Designing a minibinder against a Saccharopolyspora lipoprotein

The target is a lipoprotein from Saccharopolyspora: MANFDPCTALSAEQLQAQGVEAPGAPVDQGVGEVGCDFDSEDLVLTLLKADGRDLSYWEGRRNNFDKFENNQVASRRGISGVAAGGMGQGVCRQIVEAGGGSVIAQVTYSSDQIQGNDPCAKALEIAQQIEPKLPK

The starting binder: MKFLEIKTFRKPLPNGRLRITFYIYFINEDGERRRFSMPFLLKDNTAETIEYAENFALNHLRSIQ

Predicted structure:
């Protein structure tokens, strides 16, 4: 995944269509995930790459999630997940298999924007837009 | 993992809202000092709202480790 940059994966037009602002701010989460935060008044989008954390890594942590649903993003295997204690709190991550690891679209809605917004559906939609940029 | 400390970066927003990032410092299973971060957009800056988000971030870190 050396050629994949979470900060430039989406154009400014794509970010605006998803309701967040360009440019993003780089993040290093220190837990094997690096990426970019994109803000708005309503949500934070965090795009991450996790080299070496393939779907077996996440499957081994299934019991740490209140929601753990296998799905697909185009032809790639994926997981829609909500960490334990997080259901209904406006946070969800869509995990996508890529380049021997994974890429993650994480949506965090503002605490006053939870009603009427599905963070898992939003994360999936964003992951579908980044998929063409992901390594095989 | 062994918890060390939490630091924050805070950006006040209009209408009393708060953009906050929690930085959680810990020692992983390999004995390495690491930092995890998680952002939130909060409806207010009260201690109760911030404490809830802090606990959420801690639980999230535990879930992905």
């Amino acid at each position: 995944m050396a050629n994949f940059d979470p900060c430039t994966a989406l154009s400014a037009e794509q970010l605006q269509a998803q309701g967040v602002e360009a440019p993003g701010a780089p993040v290093d989460q220190g837990v094997g995930e690096v990426g970019c935060d994109f803000d708005s008044e309503d949500l934070v989008l965090t795009l991450l790459k996790a080299d070496g954390r393939d779907l077996s890594y996440w499957e081994g942590r299934r019991n740490n999630f209140d929601k753990f649903e296998n799905n697909q993003v185009a032809s790639r295997r994926g997981i829609s997940g909500v960490a334990a204690g997080g259901m209904g709190q406006g946070v969800c991550r869509q995990i996508v298999e890529a380049g021997g690891g994974s890429v993650i679209a994480q949506v965090t809605y503002s605490s006053d924007q939870i009603q009427g917004n599905d963070p898992c559906a939003k994360a999936l939609e964003i992951a579908q837009q980044i998929e063409p940029k992901l390594p095989k | 993992m062994k918890f060390l400390e939490i630091k924050t970066f805070r950006k006040p927003l209009p209408n009393g809202r708060l953009r906050i990032t929690f930085y959680i410092y810990f020692i992983n299973e390999d004995g390495e000092r690491r930092r995890f971060s998680m952002p939130f957009l909060l409806k207010d800056n009260t201690a109760e709202t911030i404490e809830y988000a802090e606990n959420f971030a801690l639980n999230h870190l535990r879930s992905i480790q």

Every structure and binding outcome here comes from computational prediction, not measurement.

1. In the starting binder, our first parent sequence, Arg19 forms a salt bridge with the target's Asp39, Ser37 hydrogen-bonds to its Gln29, and Ile64 meets its Tyr57 and Trp58. Is R19K/S37P/I64L expected to increase affinity? No; little change is expected, so the parent stays. Lys19 keeps the bridge, Pro37 rests against Gln29, and Leu64 adds the target's Val31 and Glu33, gains perhaps offset by losses elsewhere.

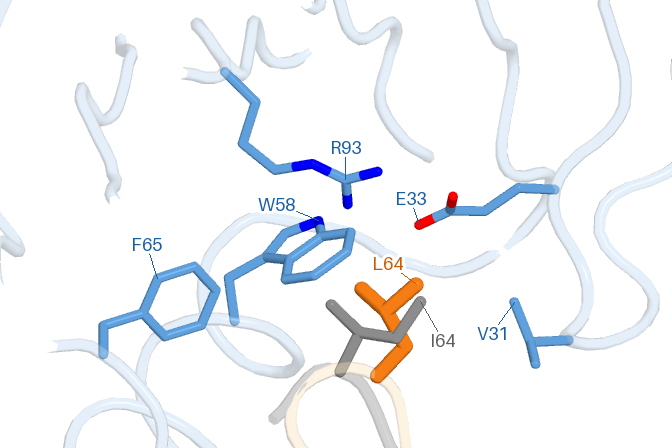
I64L near Val31, Glu33 and Trp58, with the old side chain gray, the new one orange and target residues blue. Dashes in these pictures mark polar contacts in a single prediction; the description keeps to bonds found in a majority of the models.

2. Binder Arg17 hydrogen-bonds to the target's Glu41 backbone, Pro39 touches its Val44, and Leu41 lies against its Leu43, Val44 and Ser110. Does R17K/P39T/L41I hold on as well in the model? Yes, and far better, making it the new parent sequence. Lys17 adds a hydrogen bond to target Ser110 and a salt bridge with Asp112, Thr39 hydrogen-bonds to target Asp37, and Ile41 fits against target Glu41, Val44 and Ser110. Better pairing with this acidic patch and two strand-friendly, beta-branched residues may all contribute.

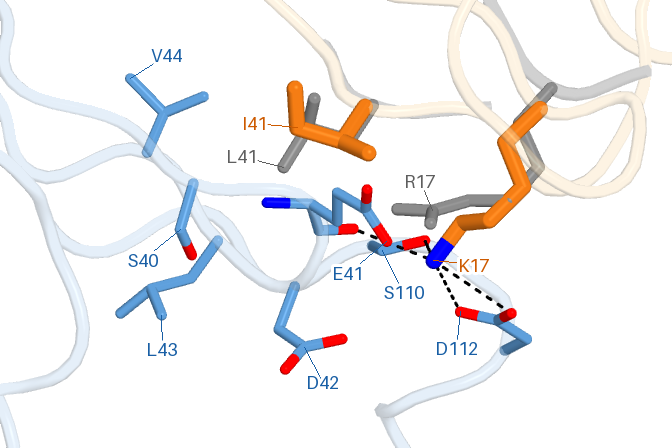
L41I and R17K beside the target's Glu41, Val44, Ser110 and Asp112.

3. Binder Leu13, Arg34 and Thr39 contact the target's Glu41, Gly30 and Asp37/Val44, respectively. Is L13Y/R34M/T39E likely to hurt the predicted interaction? Yes, badly: the binder can no longer be placed reliably. Repulsion between its Glu39 and the target's Asp37 and Asp39 is one plausible cause.

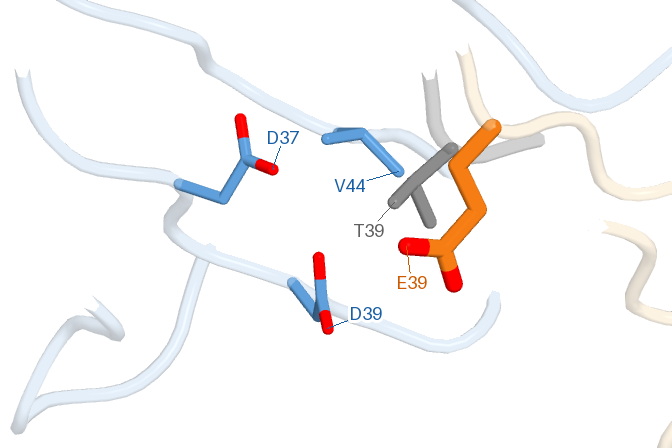
T39E near the target's Asp37, Asp39 and Val44.

4. Binder Phe36 leans on the target's Gln29, while Gln65 meets its Val31 and Arg61. Is F36T/Q65S a predicted gain or loss? Seemingly a loss. Thr36 hydrogen-bonds to Gln29, but Ser65 no longer reaches Val31, and binder His60 loses its bond to target Gln106. The new polar contacts apparently don't compensate.

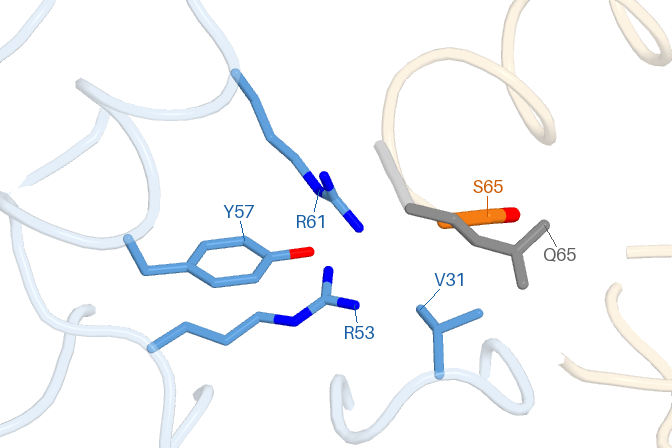
Q65S near the target's Val31 and Arg61.

5. Binder Ile41 touches the target's Glu41, Val44 and Ser110, Lys43 meets its Ser111 and Asp112, and Asn59 grazes its Ala84. Would swapping in I41M/K43I/N59W upgrade predicted binding? No, it's a downgrade. Met41 loses Val44, Ile43 loses the backbone bond to Ser111, and Trp59 finds no lasting partner, so the strand's end probably sits less securely.

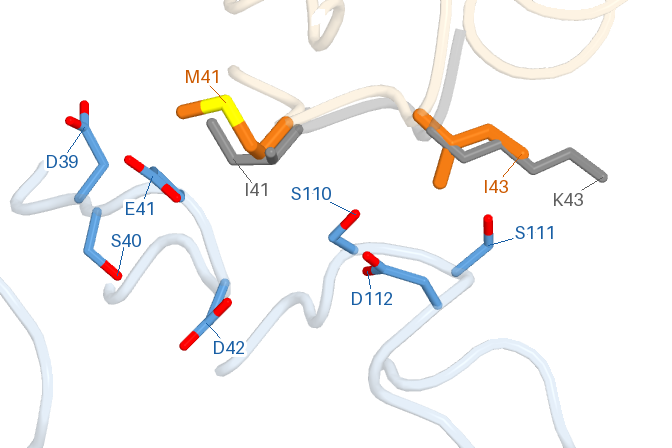
I41M and K43I near the target's Glu41, Ser110, Ser111 and Asp112.

6. Binder Lys17 and Arg19 pair with the target's Asp112 and Asp39, and Phe40 covers its Thr108. Is K17L/R19G/F40M a predicted upgrade over the parent sequence? No, it's a steep downgrade, with no dependable binding arrangement. Removing both positive charges facing the acidic patch is a likely reason.

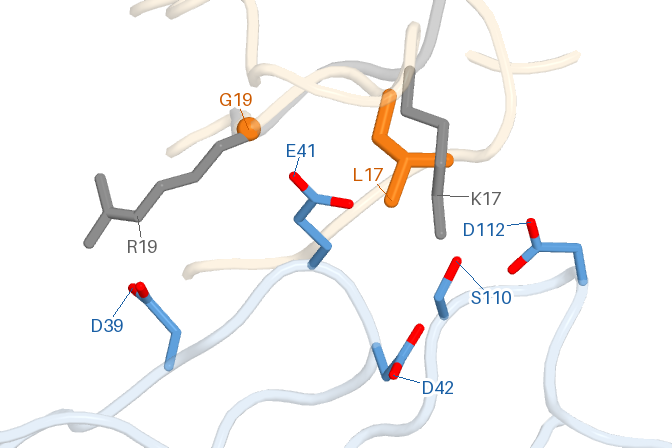
K17L and R19G, overlaid on the parent's pose, near the target's Asp39, Glu41 and Asp112.

7. Binder Ser37 hydrogen-bonds through its backbone to the target's Gln29, and Tyr52 bonds to and leans on its Gln89. Is S37P/Y52H expected to increase affinity? Yes, an increase is expected, and this becomes the parent sequence. Pro37 nestles against target Val27, Asp28 and Gln29 while keeping the hydrogen bond, and His52 still bonds to Gln89. Proline may suit this loop, though S37P was also in the neutral first variant and neither mutation is isolated.

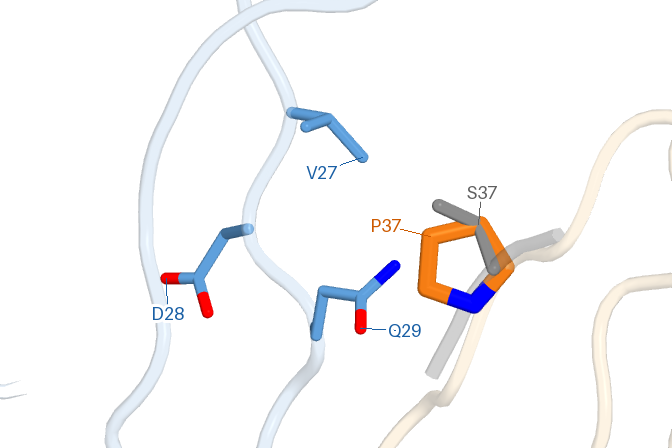
S37P beside the target's Val27, Asp28 and Gln29.

8. Binder Asn15 has no regular partner, whereas His60 touches the target's Ala83 and hydrogen-bonds to its Gln106. Does N15R/H60V hold on as well in the model? No, far less well. Arg15 gains a salt bridge with target Glu41, but Val60 only skims Ala83 and Gln106. Valine is short and has no side-chain hydrogen bonding, which may loosen the helix.

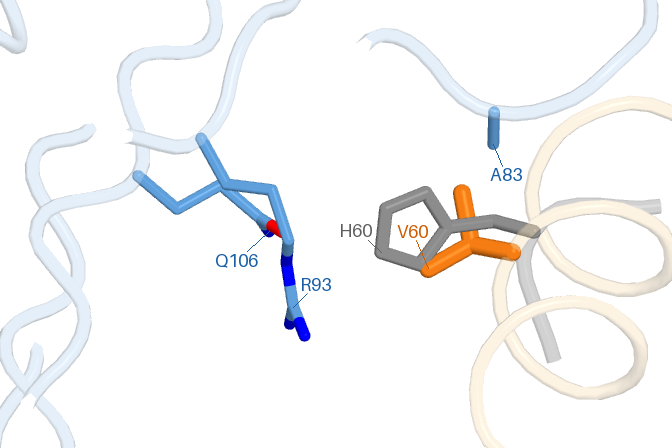
H60V near the target's Ala83, Arg93 and Gln106.

9. Binder Ile41 sits between the target's Glu41, Val44 and Ser110, and Phe56 covers its Gly86, Gln89 and Val91. Is I41F/F56Y likely to hurt the predicted interaction? Yes, severely. Phe41 adds target Asp39 and Ser40, Tyr56 trades Gln89 for Gly85, and binder Lys17 loses its bond to Ser110. The extra bulk may displace neighbors, though the contacts hardly explain so large a drop.

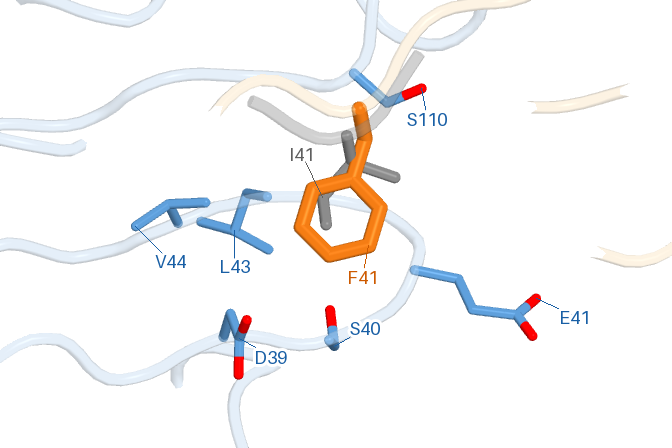
I41F among the target's Asp39, Ser40, Glu41, Val44 and Ser110.

10. Binder Phe36 touches the target's Gln29, Met38 brushes its Val91, Gln106 and Thr108, and Ile41 holds its Val44 and Ser110. Is F36L/M38F/I41L a predicted gain or loss? Seemingly a large loss, leaving the binder's placement uncertain. Leu41 was accommodated in the starting binder, so crowding by a rigid Phe38 is a reasonable suspect.

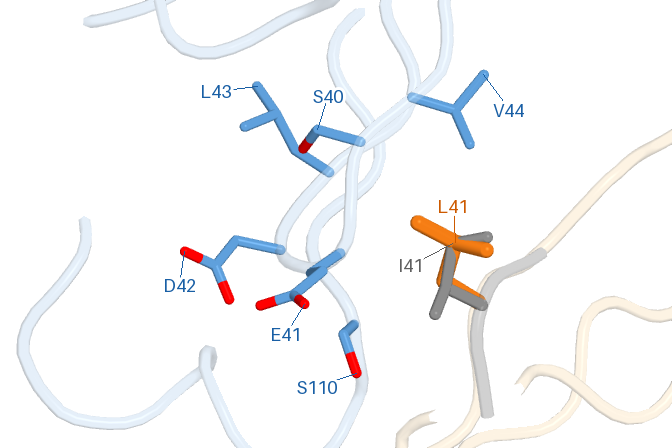
I41L near the target's Glu41, Leu43, Val44 and Ser110.

11. Binder Glu5 makes no steady contact, Arg19 pairs with the target's Asp39, and Ile64 meets its Arg53, Tyr57 and Trp58. Would swapping in E5G/R19K/I64L upgrade predicted binding? No, it's a major downgrade. Lys19 keeps the bridge, while Leu64 touches target Val31 and Trp58 but loses the backbone bonds to Arg53 and Tyr57. Both mutations were in the neutral first variant, so Gly5 may be destabilizing the binder's first strand, although the parent also differs.

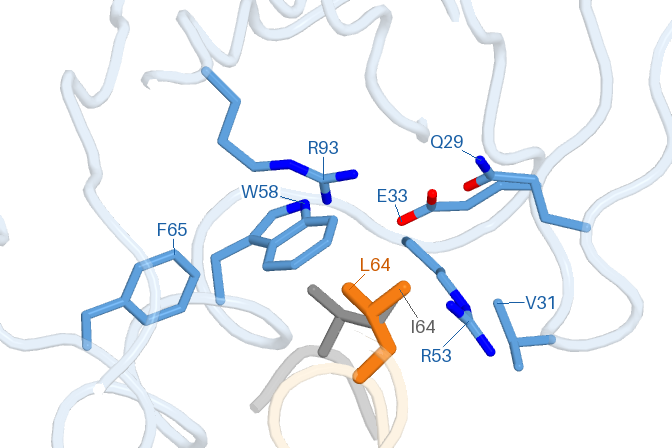
I64L near the target's Val31, Arg53 and Trp58.

12. Binder Pro14 touches the target's Glu41, Pro37 its Val27–Gln29 loop, and Ile41 its Val44 and Ser110. Is P14R/P37S/I41N a predicted upgrade over the parent sequence? No, it's a sharp downgrade, and no trustworthy complex emerges. Polar Asn41 probably suits Val44 poorly, and both proline contacts change with it.

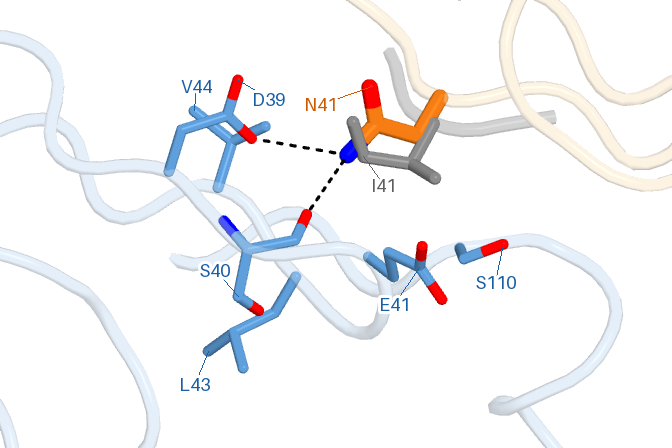
I41N near the target's Leu43, Val44 and Ser110.

13. Binder Arg19 pairs with the target's Asp39, while Arg35 and Leu42 only skirt its Asp28–Gly30 and Ser110–Ser111 loops. Is R19H/R35K/L42Q expected to increase affinity? No; a decrease is expected. Lys35 and Gln42 remain marginal, and His19 offers Asp39 just a hydrogen bond. Losing the salt bridge is the likeliest cost, as histidine is mostly uncharged.

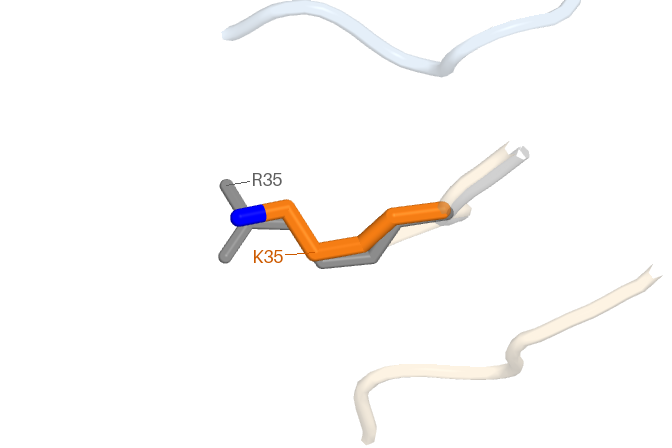
R35K, with no target residue near enough to draw.

14. Binder His52 hydrogen-bonds to the target's Gln89, and Ile64 rests on its Trp58. Does H52K/I64D hold on as well in the model? No, far less well, with no convincing docked position. Asp64 would put a negative charge beside the tryptophan ring and near target Glu33, probably a poor match.

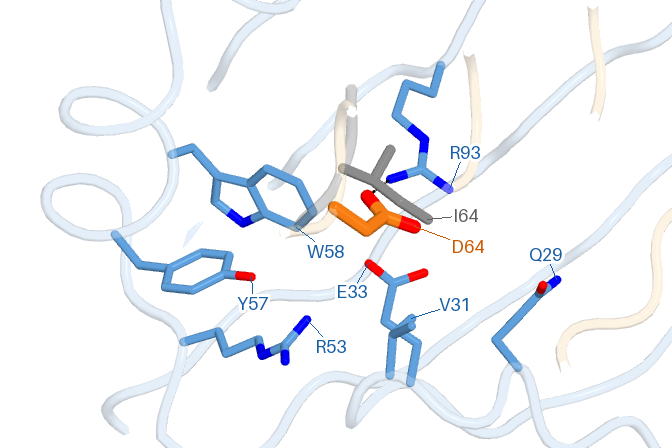
I64D near the target's Val31, Glu33 and Trp58.

15. Binder Pro14 lies against the target's Glu41, and Phe56 against its Gly86, Gln89 and Val91. Is P14E/F56Q likely to hurt the predicted interaction? Yes, it likely does. Glu14 brings a like charge close to Glu41, and Gln56 bonds to the target's Gly85 backbone but leaves Gly86 and Val91. Repulsion and lost nonpolar cover could both matter.

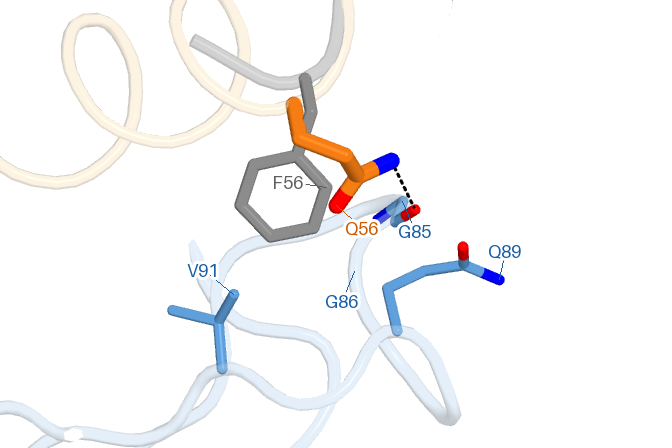
F56Q near the target's Gly85, Gly86, Gln89 and Val91.

16. Binder Asn15 lacks a steady partner, His60 engages the target's Ala83 and Gln106, and Ile64 its Arg53, Tyr57 and Trp58. Is N15R/H60T/I64L a predicted gain or loss? Seemingly a loss. Arg15 again pairs with target Glu41, but Thr60 scarcely reaches Ala83, and Leu64 swaps its backbone bonds for contact with target Val31 and Glu33. As with valine, a short residue at 60 seems to leave a gap.

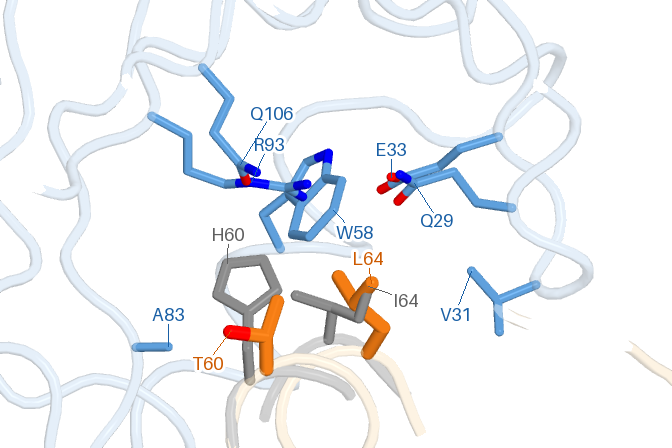
I64L and H60T near the target's Val31, Trp58, Ala83 and Gln106.

17. Binder Leu42 brushes the target's Ser110 and Ser111, and His60 spans its Ala83 and Gln106. Would swapping in L42N/H60N upgrade predicted binding? No, it's a large downgrade. Asn60 keeps the Gln106 bond but loses Ala83, and beside Asn42, binder Ile41 loses its backbone pairing with Ser111. The histidine ring may matter beyond its hydrogen bond, or Asn42 may unsettle the strand.

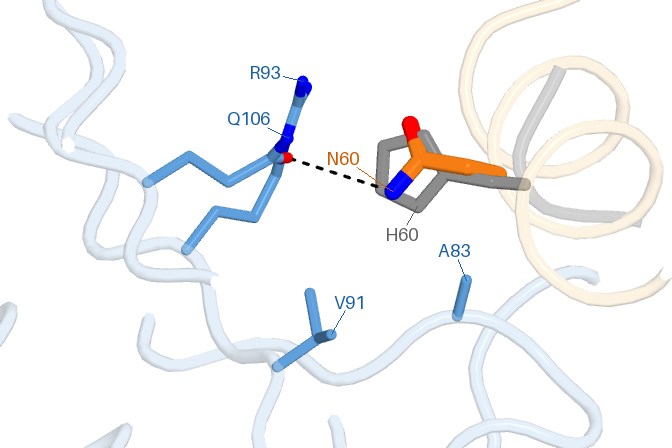
H60N near the target's Ala83 and Gln106.

18. Binder Leu61 grazes the target's Val31, Ser63 bonds to its Asn64 and touches Ala83, and Ile64 rests on its Trp58. Is L61V/S63D/I64V a predicted upgrade over the parent sequence? No, it's a heavy downgrade, without a reliable fit. Asp63 may be unsuited to serine's snug site, and the two valines may weaken the helix.

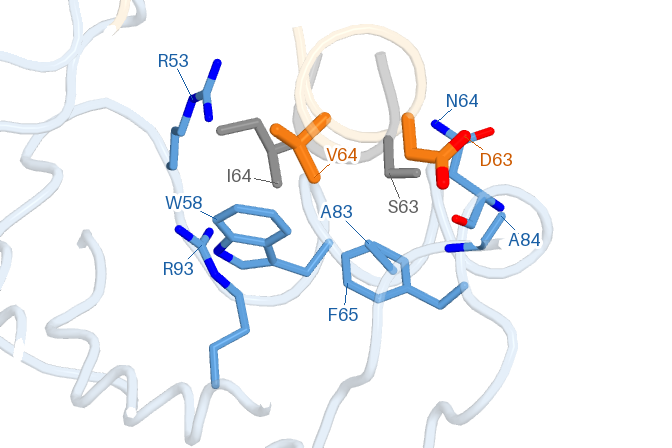
I64V and S63D, overlaid on the parent's pose, near the target's Trp58, Asn64 and Ala83.

19. Binder His60 contacts the target's Ala83 and Gln106, and Ile64 its Arg53, Tyr57 and Trp58. Is H60K/I64W expected to increase affinity? No; a large decrease is expected, and the binding mode becomes unclear. Lys60 could be repelled by the target's nearby Arg93, and Trp64 may be too bulky.

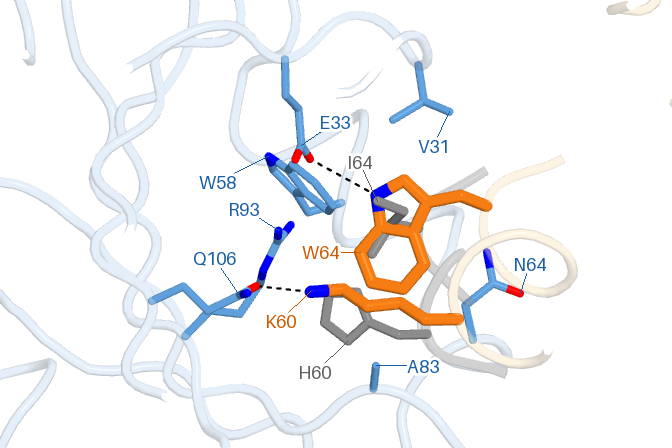
I64W and H60K near the target's Trp58, Ala83, Arg93 and Gln106.

The best design is variant 7, which carries R17K/S37P/P39T/L41I/Y52H and is predicted to bind far better than the start, with a confidently modelled interface: MKFLEIKTFRKPLPNGKLRITFYIYFINEDGERRRFPMTFILKDNTAETIEHAENFALNHLRSIQ

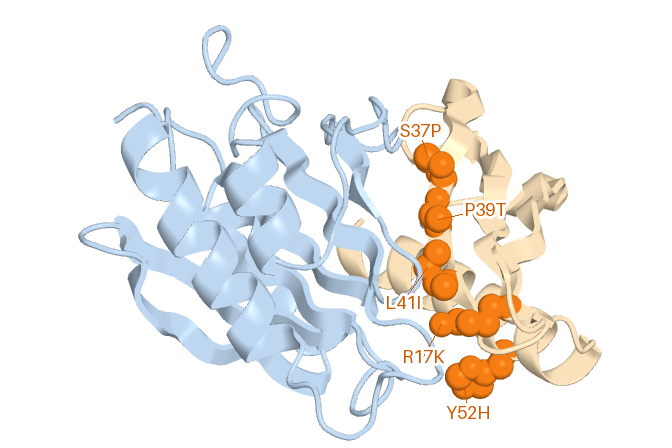
The final complex, with the target pale blue, the binder pale orange and the changed side chains as orange spheres.

What does this target want? Mutations always came in groups, so individual preferences are inferences. On the binder's strands, the predictions favor positive residues at 17 and 19, facing the target's Asp112, Glu41 and Asp39. They favor proline at 37 against the Val27–Gln29 loop, threonine at 39 over Val44, and isoleucine at 41, whose backbone bonds to the target's Ser110 and Ser111.

On the binder's helix, they favor a hydrogen-bonding histidine at 52 for the target's Gln89, phenylalanine at 56 over Gly86 and Val91, and histidine at 60 to reach both Ala83 and Gln106. A small serine at 63 suits target Asn64, and a medium-sized hydrophobic residue at 64, preferably isoleucine, suits Trp58.

The predictions argue against acidic residues at binder positions 14, 39, 63 and 64, glycine in the strands, large aromatics at 41 or 64, and replacing His60, even when a variant gains a salt bridge elsewhere.